Student: The target is a primase C-terminal 2 domain-containing protein from Alphaproteobacteria, possibly just one domain of it.

Target sequence: MTKPLQALWWLKKGGFRVGPEWDQAHNICQTMEGVKAFDWVHALAHWIEADFGNADYWYRQAGERRTKPSVAEEWAHMVDVLGNKP

Starting minibinder: MVEVTLYNKDGEELFSITVPEEDLPDLREFFALIGKGQTLIAVIRSEDEDGNIVETEFLFHVDEDGNIKILKEKTRIIEVN

Tutor: Every structure and binding outcome here comes from a model's assessment of the interface, not from measurement.

Student: What happens with aspartate in place of the binder's Glu13, isoleucine in place of Leu27 and phenylalanine in place of Leu33?

Tutor: This variant is predicted to bind more tightly and becomes the incumbent. On the binder's first helix, Phe33 keeps leucine's contact with the target's Trp75 and adds Ala76, while Ile27 still meets the target's Trp9. Loop residue 13 stays peripheral. The broader ring may help, but the swaps share the credit.

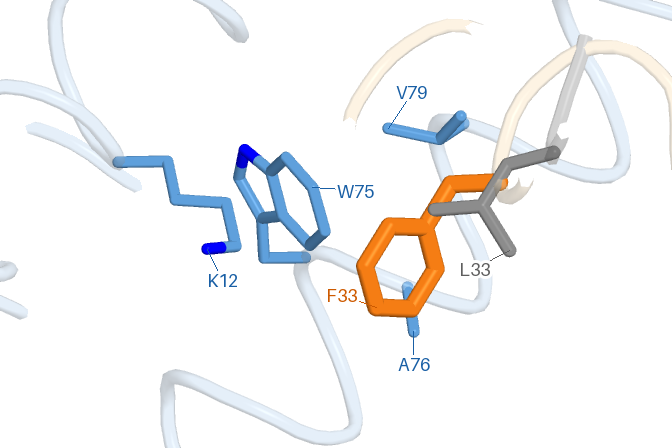
Phenylalanine in place of Leu33 near the target's Trp75 and Ala76, with the old side chain gray, the new orange and target residues blue. Here and below, any dashes link polar atoms that lie close in one sampled model; the text follows the consensus of the predictions, so the two can differ.

Student: And methionine in place of Phe15, with leucine in place of Asp23?

Tutor: Predicted binding is weaker, so the incumbent stays. Met15, on the binder's second strand, touches the target's Leu5, Gln6 and Trp9 as phenylalanine did. Leu23, on the first helix, rests against the target's Lys13 but cannot form aspartate's salt bridge, a plausible cost.

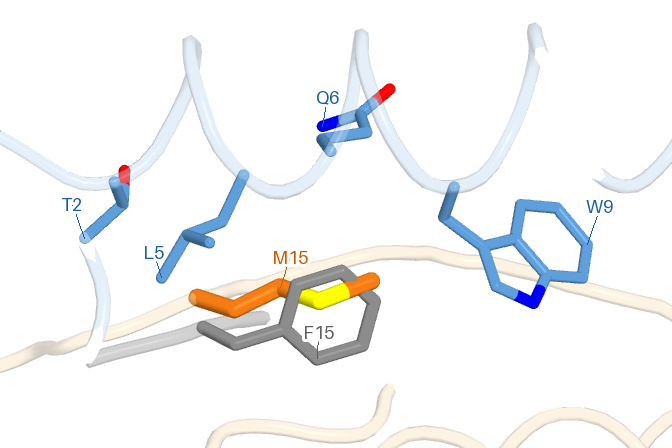
Methionine in place of Phe15, with the target's Leu5, Gln6 and Trp9.

Student: What about aspartate in place of Gln38, lysine in place of Val43 and glutamine in place of Asn81?

Tutor: By the model, that is less likely to bind. From the third strand, Gln38 hydrogen-bonds to the target's Asn84 and Gly83 backbone. Aspartate, shorter and lacking an amide donor, only brushes Asn84. Binder positions 43 and 81 make no lasting target contact, though they could affect the fold.

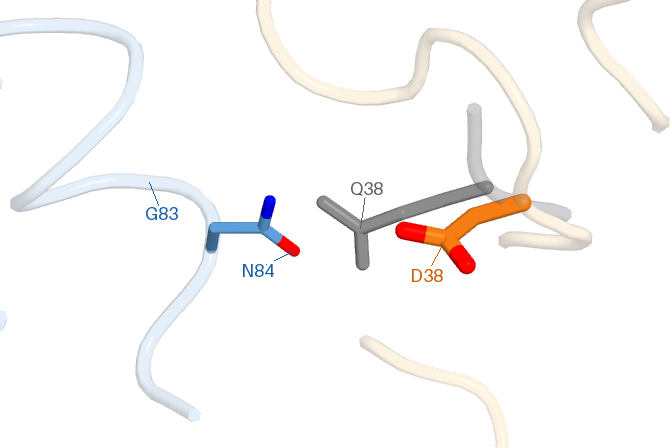
Aspartate in place of Gln38, beside the target's Gly83 and Asn84.

Student: Methionine in place of Ile17, glutamate in place of Phe30 and lysine in place of Phe33?

Tutor: It is far less likely to bind, and the model cannot place it reliably. Ile17, on the second strand, lay against the target's Trp9 and Trp10. The helical Phe30 covered the target's Leu5, Leu8, Trp9, Trp75 and Val79, with Phe33 alongside. Charges probably suit that greasy surface poorly.

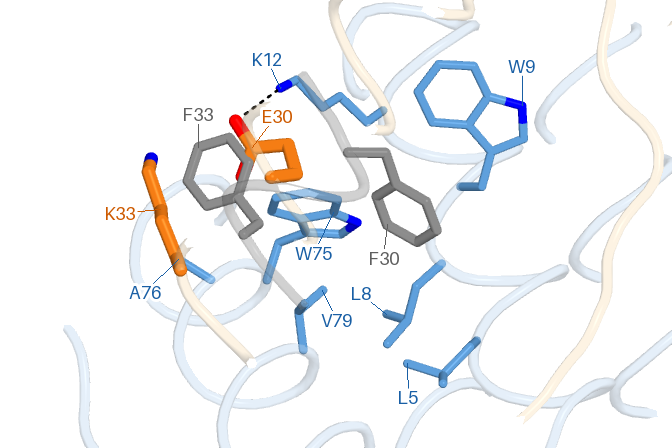
Glutamate in place of Phe30 and lysine in place of Phe33, near the target's Trp9, Trp75 and Val79.

Student: Histidine in place of both Phe30 and Gln38?

Tutor: The model expects much weaker binding and finds no dependable pose. Histidine is a smaller, more polar ring than Phe30, and may not reproduce Gln38's hydrogen bonds. Either swap could be responsible.

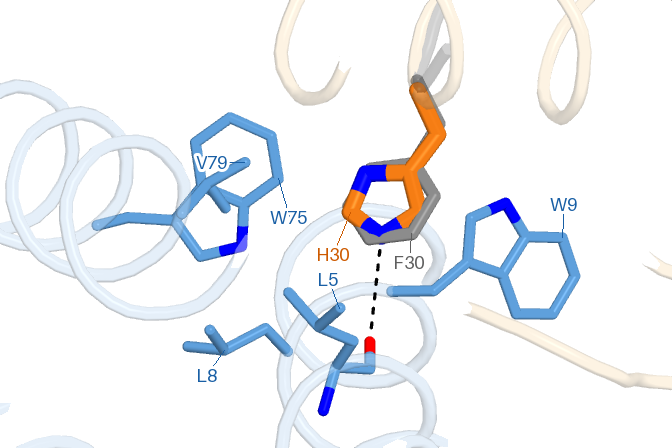
Histidine in place of Phe30, among the target's Leu5, Leu8, Trp9, Trp75 and Val79.

Student: Methionine in place of Ile27, and leucine in place of Phe33?

Tutor: This pair is predicted to bind more weakly. Met27 retains the target's Trp9, while Leu33 keeps Trp75 but loses Ala76. Reduced coverage or methionine's flexibility might explain it.

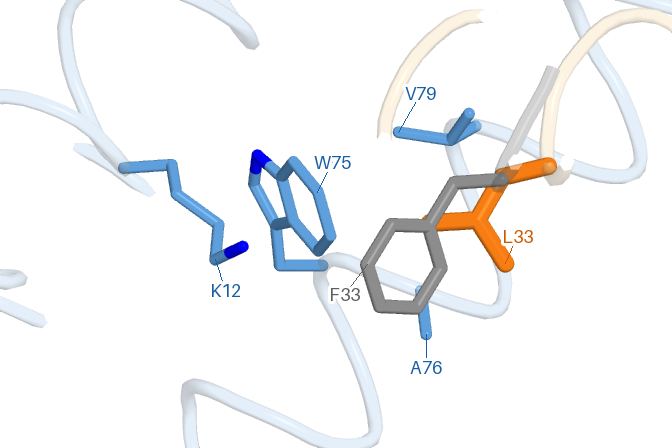
Leucine in place of Phe33, by the target's Trp75 and Ala76.

Student: Tyrosine in place of Glu12, and phenylalanine in place of Ile34?

Tutor: Predicted binding falls sharply. Loop residue Glu12 only skimmed the target's Pro86, and tyrosine makes no stable contact. On the helix, Ile34 touched the target's Leu5 and Val79, whereas phenylalanine trades Leu5 for Gly83. The ring may be too bulky for that spot.

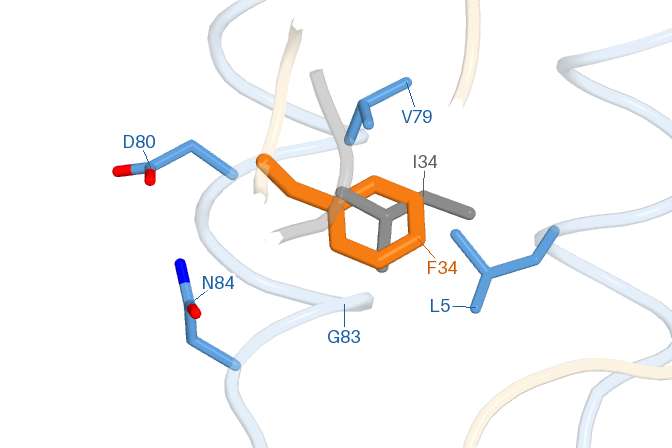
Phenylalanine in place of Ile34, near the target's Leu5, Val79 and Gly83.

Student: Tyrosine in place of Phe15, and asparagine in place of Asp23?

Tutor: Binding is much less likely, by the model, which settles on no trustworthy pose. Tyrosine adds a hydroxyl to a ring that sat against the target's Leu5, Gln6 and Trp9, and asparagine removes the charge paired with its Lys13. Both look conservative, yet either might disrupt the fit.

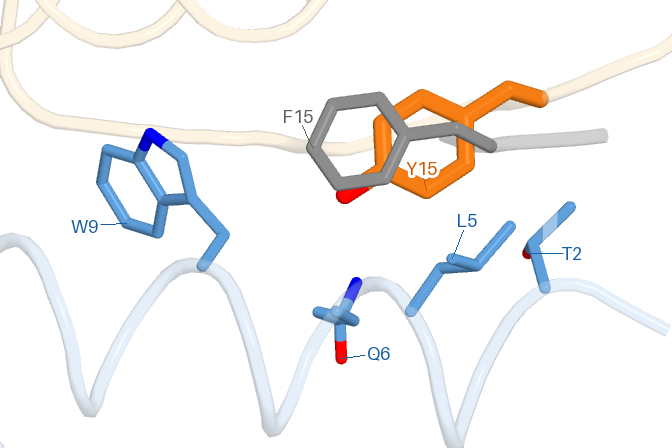
Tyrosine in place of Phe15, with the target's Leu5, Gln6 and Trp9.

Student: Leucine in place of Phe33, with valine in place of Ile34?

Tutor: Predicted binding is about the same, and the incumbent is kept. Leu33 gives up the target's Ala76 but holds Trp75, and Val34 gives up its Val79 but holds Leu5. Either those lost contacts matter little or the swaps offset each other.

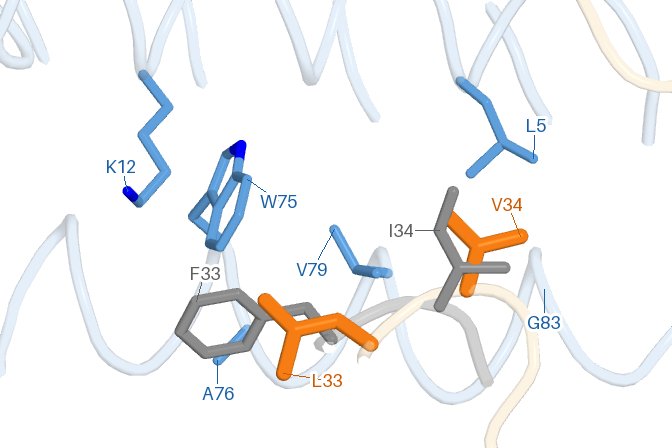
Valine in place of Ile34 and leucine in place of Phe33, near the target's Leu5, Trp75, Ala76 and Val79.

Student: Serine in place of Phe15, and leucine in place of Ile17?

Tutor: This variant is predicted to bind far more weakly, with no reliable placement. Serine is small and polar, so it could hardly cover the target's Leu5 and Trp9 as Phe15 did. That seems likelier to matter than exchanging isoleucine for its isomer.

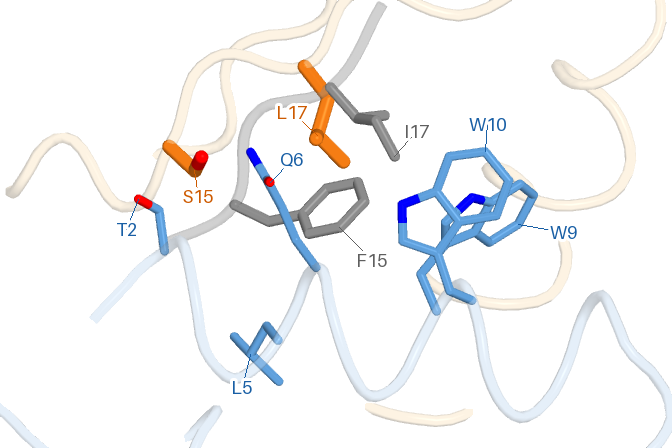
Serine in place of Phe15 and leucine in place of Ile17, laid onto the earlier design's pose by the target's Leu5, Gln6, Trp9 and Trp10.

Student: Asparagine in place of Asp13, and phenylalanine in place of Ile17?

Tutor: The model rates it less likely to bind. Residue 13 remains marginal. Phe17 adds the target's Gln6 to Trp9 and Trp10, but the binder's Phe15 and Asp26 lose Trp9, and Ile34 loses the target's Leu5. The ring may displace its neighbors.

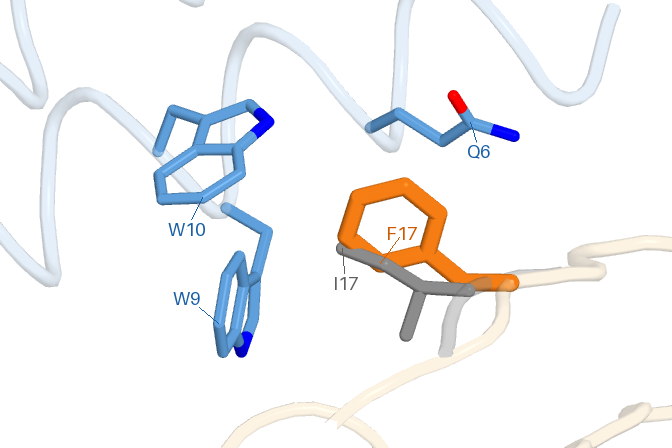
Phenylalanine in place of Ile17, against the target's Gln6, Trp9 and Trp10.

Student: Serine in place of Asp13, and leucine in place of Ile17?

Tutor: Tighter binding is predicted, making this the incumbent. Leu17 keeps the target's Trp9 and Trp10, the binder's Asp23 gains Trp9, and Ser13 just grazes the target's Thr2. Leucine's branching may fit the tryptophans better, though the contacts hardly show why. This also points to Ser15 as the earlier problem.

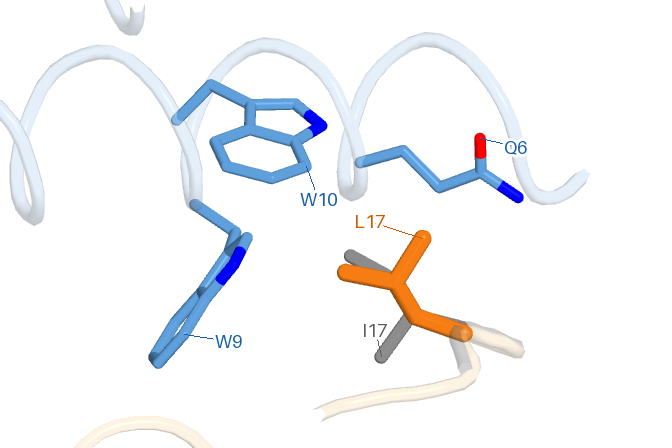
Leucine in place of Ile17, against the target's Gln6, Trp9 and Trp10.

Student: Arginine in place of Leu14, and leucine in place of Asp23?

Tutor: That is far less likely to bind, by the model. On the second strand, Leu14 lightly touched the target's Met1, Thr2, Leu5 and Gly83, and arginine gains a hydrogen bond to the Gly83 backbone. Leu23, however, loses the target's Trp9 and the salt bridge to Lys13. Every variant removing this charge has fared worse, always alongside another swap.

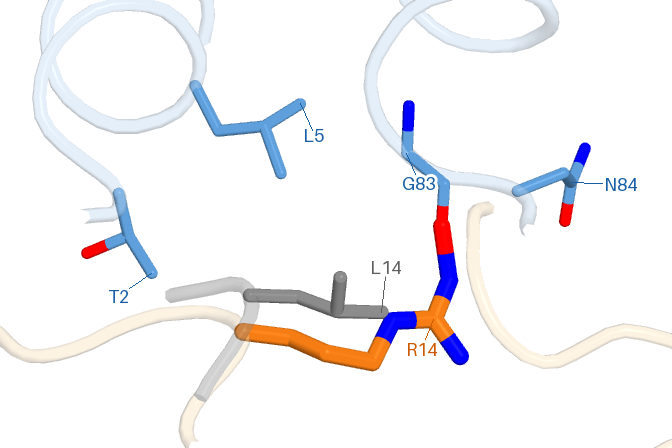
Arginine in place of Leu14, near the target's Leu5 and Gly83.

Student: Aspartate in place of Ser13, and valine in place of Ile34?

Tutor: It is predicted to bind more tightly and takes over as incumbent. Val34 reaches the target's Leu5 and Val79 as isoleucine did, with less bulk, and Asp13 merely brushes its Met1. The contacts do not explain the gain, though a compact side chain may settle more easily at 34.

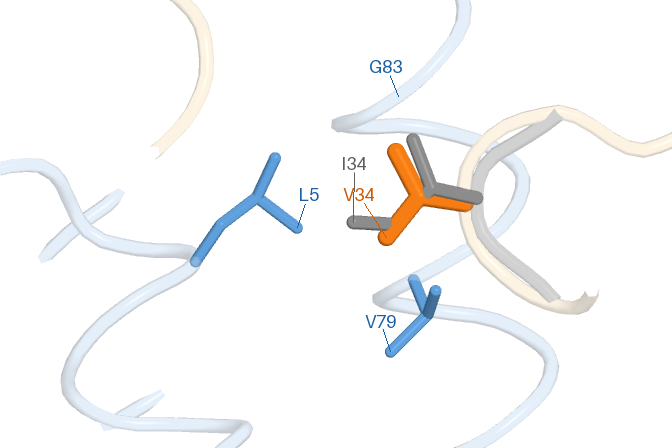
Valine in place of Ile34, by the target's Leu5 and Val79.

Student: Methionine in place of Phe15, and glutamate in place of Asp26?

Tutor: The prediction is for weaker binding. On the helix, Glu26 keeps the target's Trp9 and adds a salt bridge to Lys13, but the binder's Glu29 loses its bridge to the target's Lys12. Met15 also loses Trp9. Both methionine variants fare worse, suggesting that the flat ring fits better.

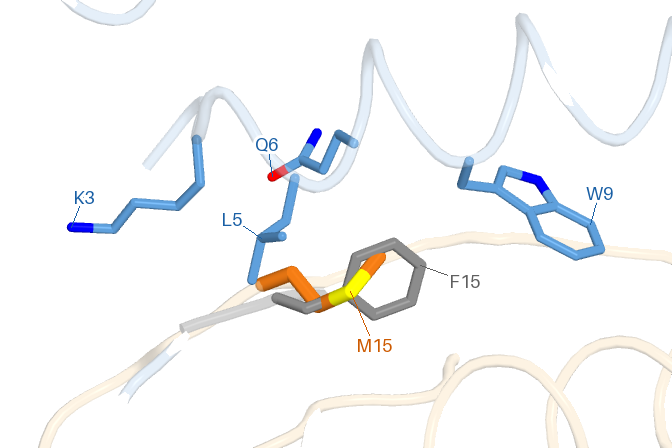
Methionine in place of Phe15, near the target's Leu5, Gln6 and Trp9.

Student: Isoleucine in place of Leu17, and arginine in place of Val34?

Tutor: Much weaker binding is expected. Ile17 keeps the target's Trp9 but drops Gln6 and Trp10. Arg34 leaves the target's Leu5 and Val79 to hydrogen-bond with Gly83 and Asn84, while the binder's Gln38 loses its Gly83 bond. Since earlier incumbents carried Ile17, arginine is the stronger suspect.

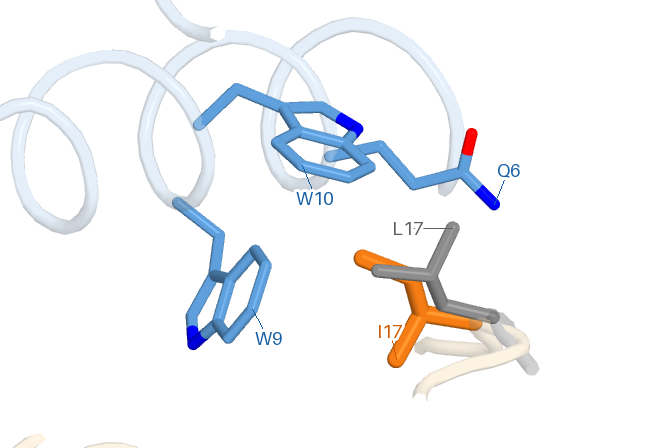
Isoleucine in place of Leu17, with the target's Gln6, Trp9 and Trp10.

Student: Alanine in place of Ile27, and isoleucine in place of Gln38?

Tutor: By the model, binding becomes far less likely. Ala27 still touches the target's Trp9 but offers little surface, and Ile38's side chain cannot hydrogen-bond to its Gly83 or Asn84. The binder's Phe15, Leu17 and Val34 also shed contacts, suggesting a wider loosening.

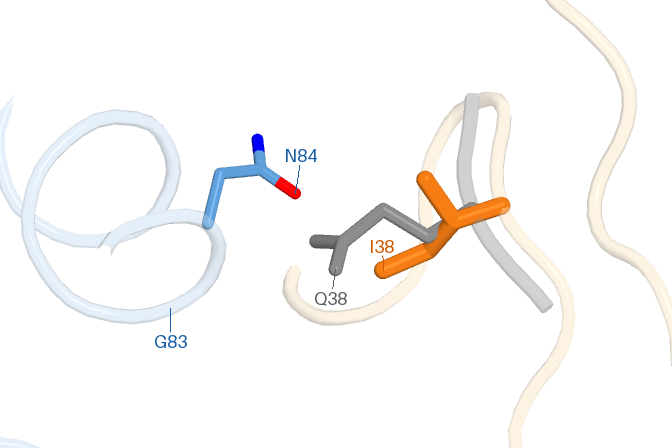
Isoleucine in place of Gln38, beside the target's Gly83 and Asn84.

Student: Serine in place of Leu14, and alanine in place of Val19?

Tutor: This variant is predicted to bind much more weakly. Both original strand residues touched the target only lightly, and their replacements do little there. Yet Phe15 loses the target's Trp9, Leu17 its Trp10 and Phe30 its Leu5, so the larger side chains may brace the binding face.

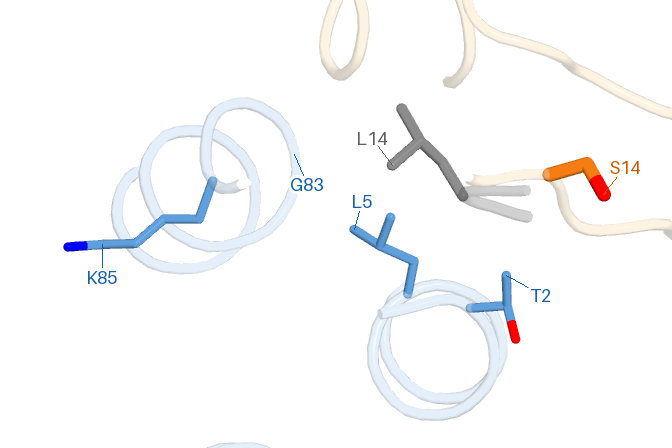
Serine in place of Leu14, near the target's Thr2, Leu5, Gly83 and Lys85.

Student: Which design is best overall?

Tutor: The last incumbent, carrying Asp13, Leu17, Ile27, Phe33 and Val34. It has a confidently modelled interface and is predicted to bind far more tightly than the start.

Final sequence: MVEVTLYNKDGEDLFSLTVPEEDLPDIREFFAFVGKGQTLIAVIRSEDEDGNIVETEFLFHVDEDGNIKILKEKTRIIEVN

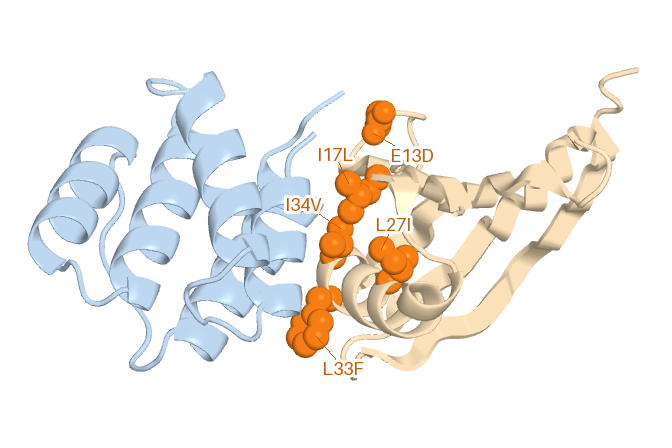
The final complex, with the target pale blue, the binder pale orange and side chains that differ from the start as orange spheres.

Student: So what does this target want from a binder?

Tutor: The predictions favor hydrophobic cover for the target's Leu5, Trp9, Trp10, Trp75 and Val79. On the binder, that means phenylalanine at 15 and 30, leucine at 17, isoleucine at 27, phenylalanine or perhaps leucine at 33, and compact valine at 34, with Leu14 and Val19 as likely supports.

Around that patch, the favored design pairs the binder's Asp23 with the target's Lys13 and Glu29 with Lys12. Its Ser16 makes a backbone hydrogen bond to the target's Gln6, and its Gln38 bonds to Gly83 and Asn84.

Although swaps were never isolated, the predictions argue against polar or charged groups in the hydrophobic patch, larger side chains at 17 or 34, trimming the supports, and giving up Asp23's charge or Gln38's amide.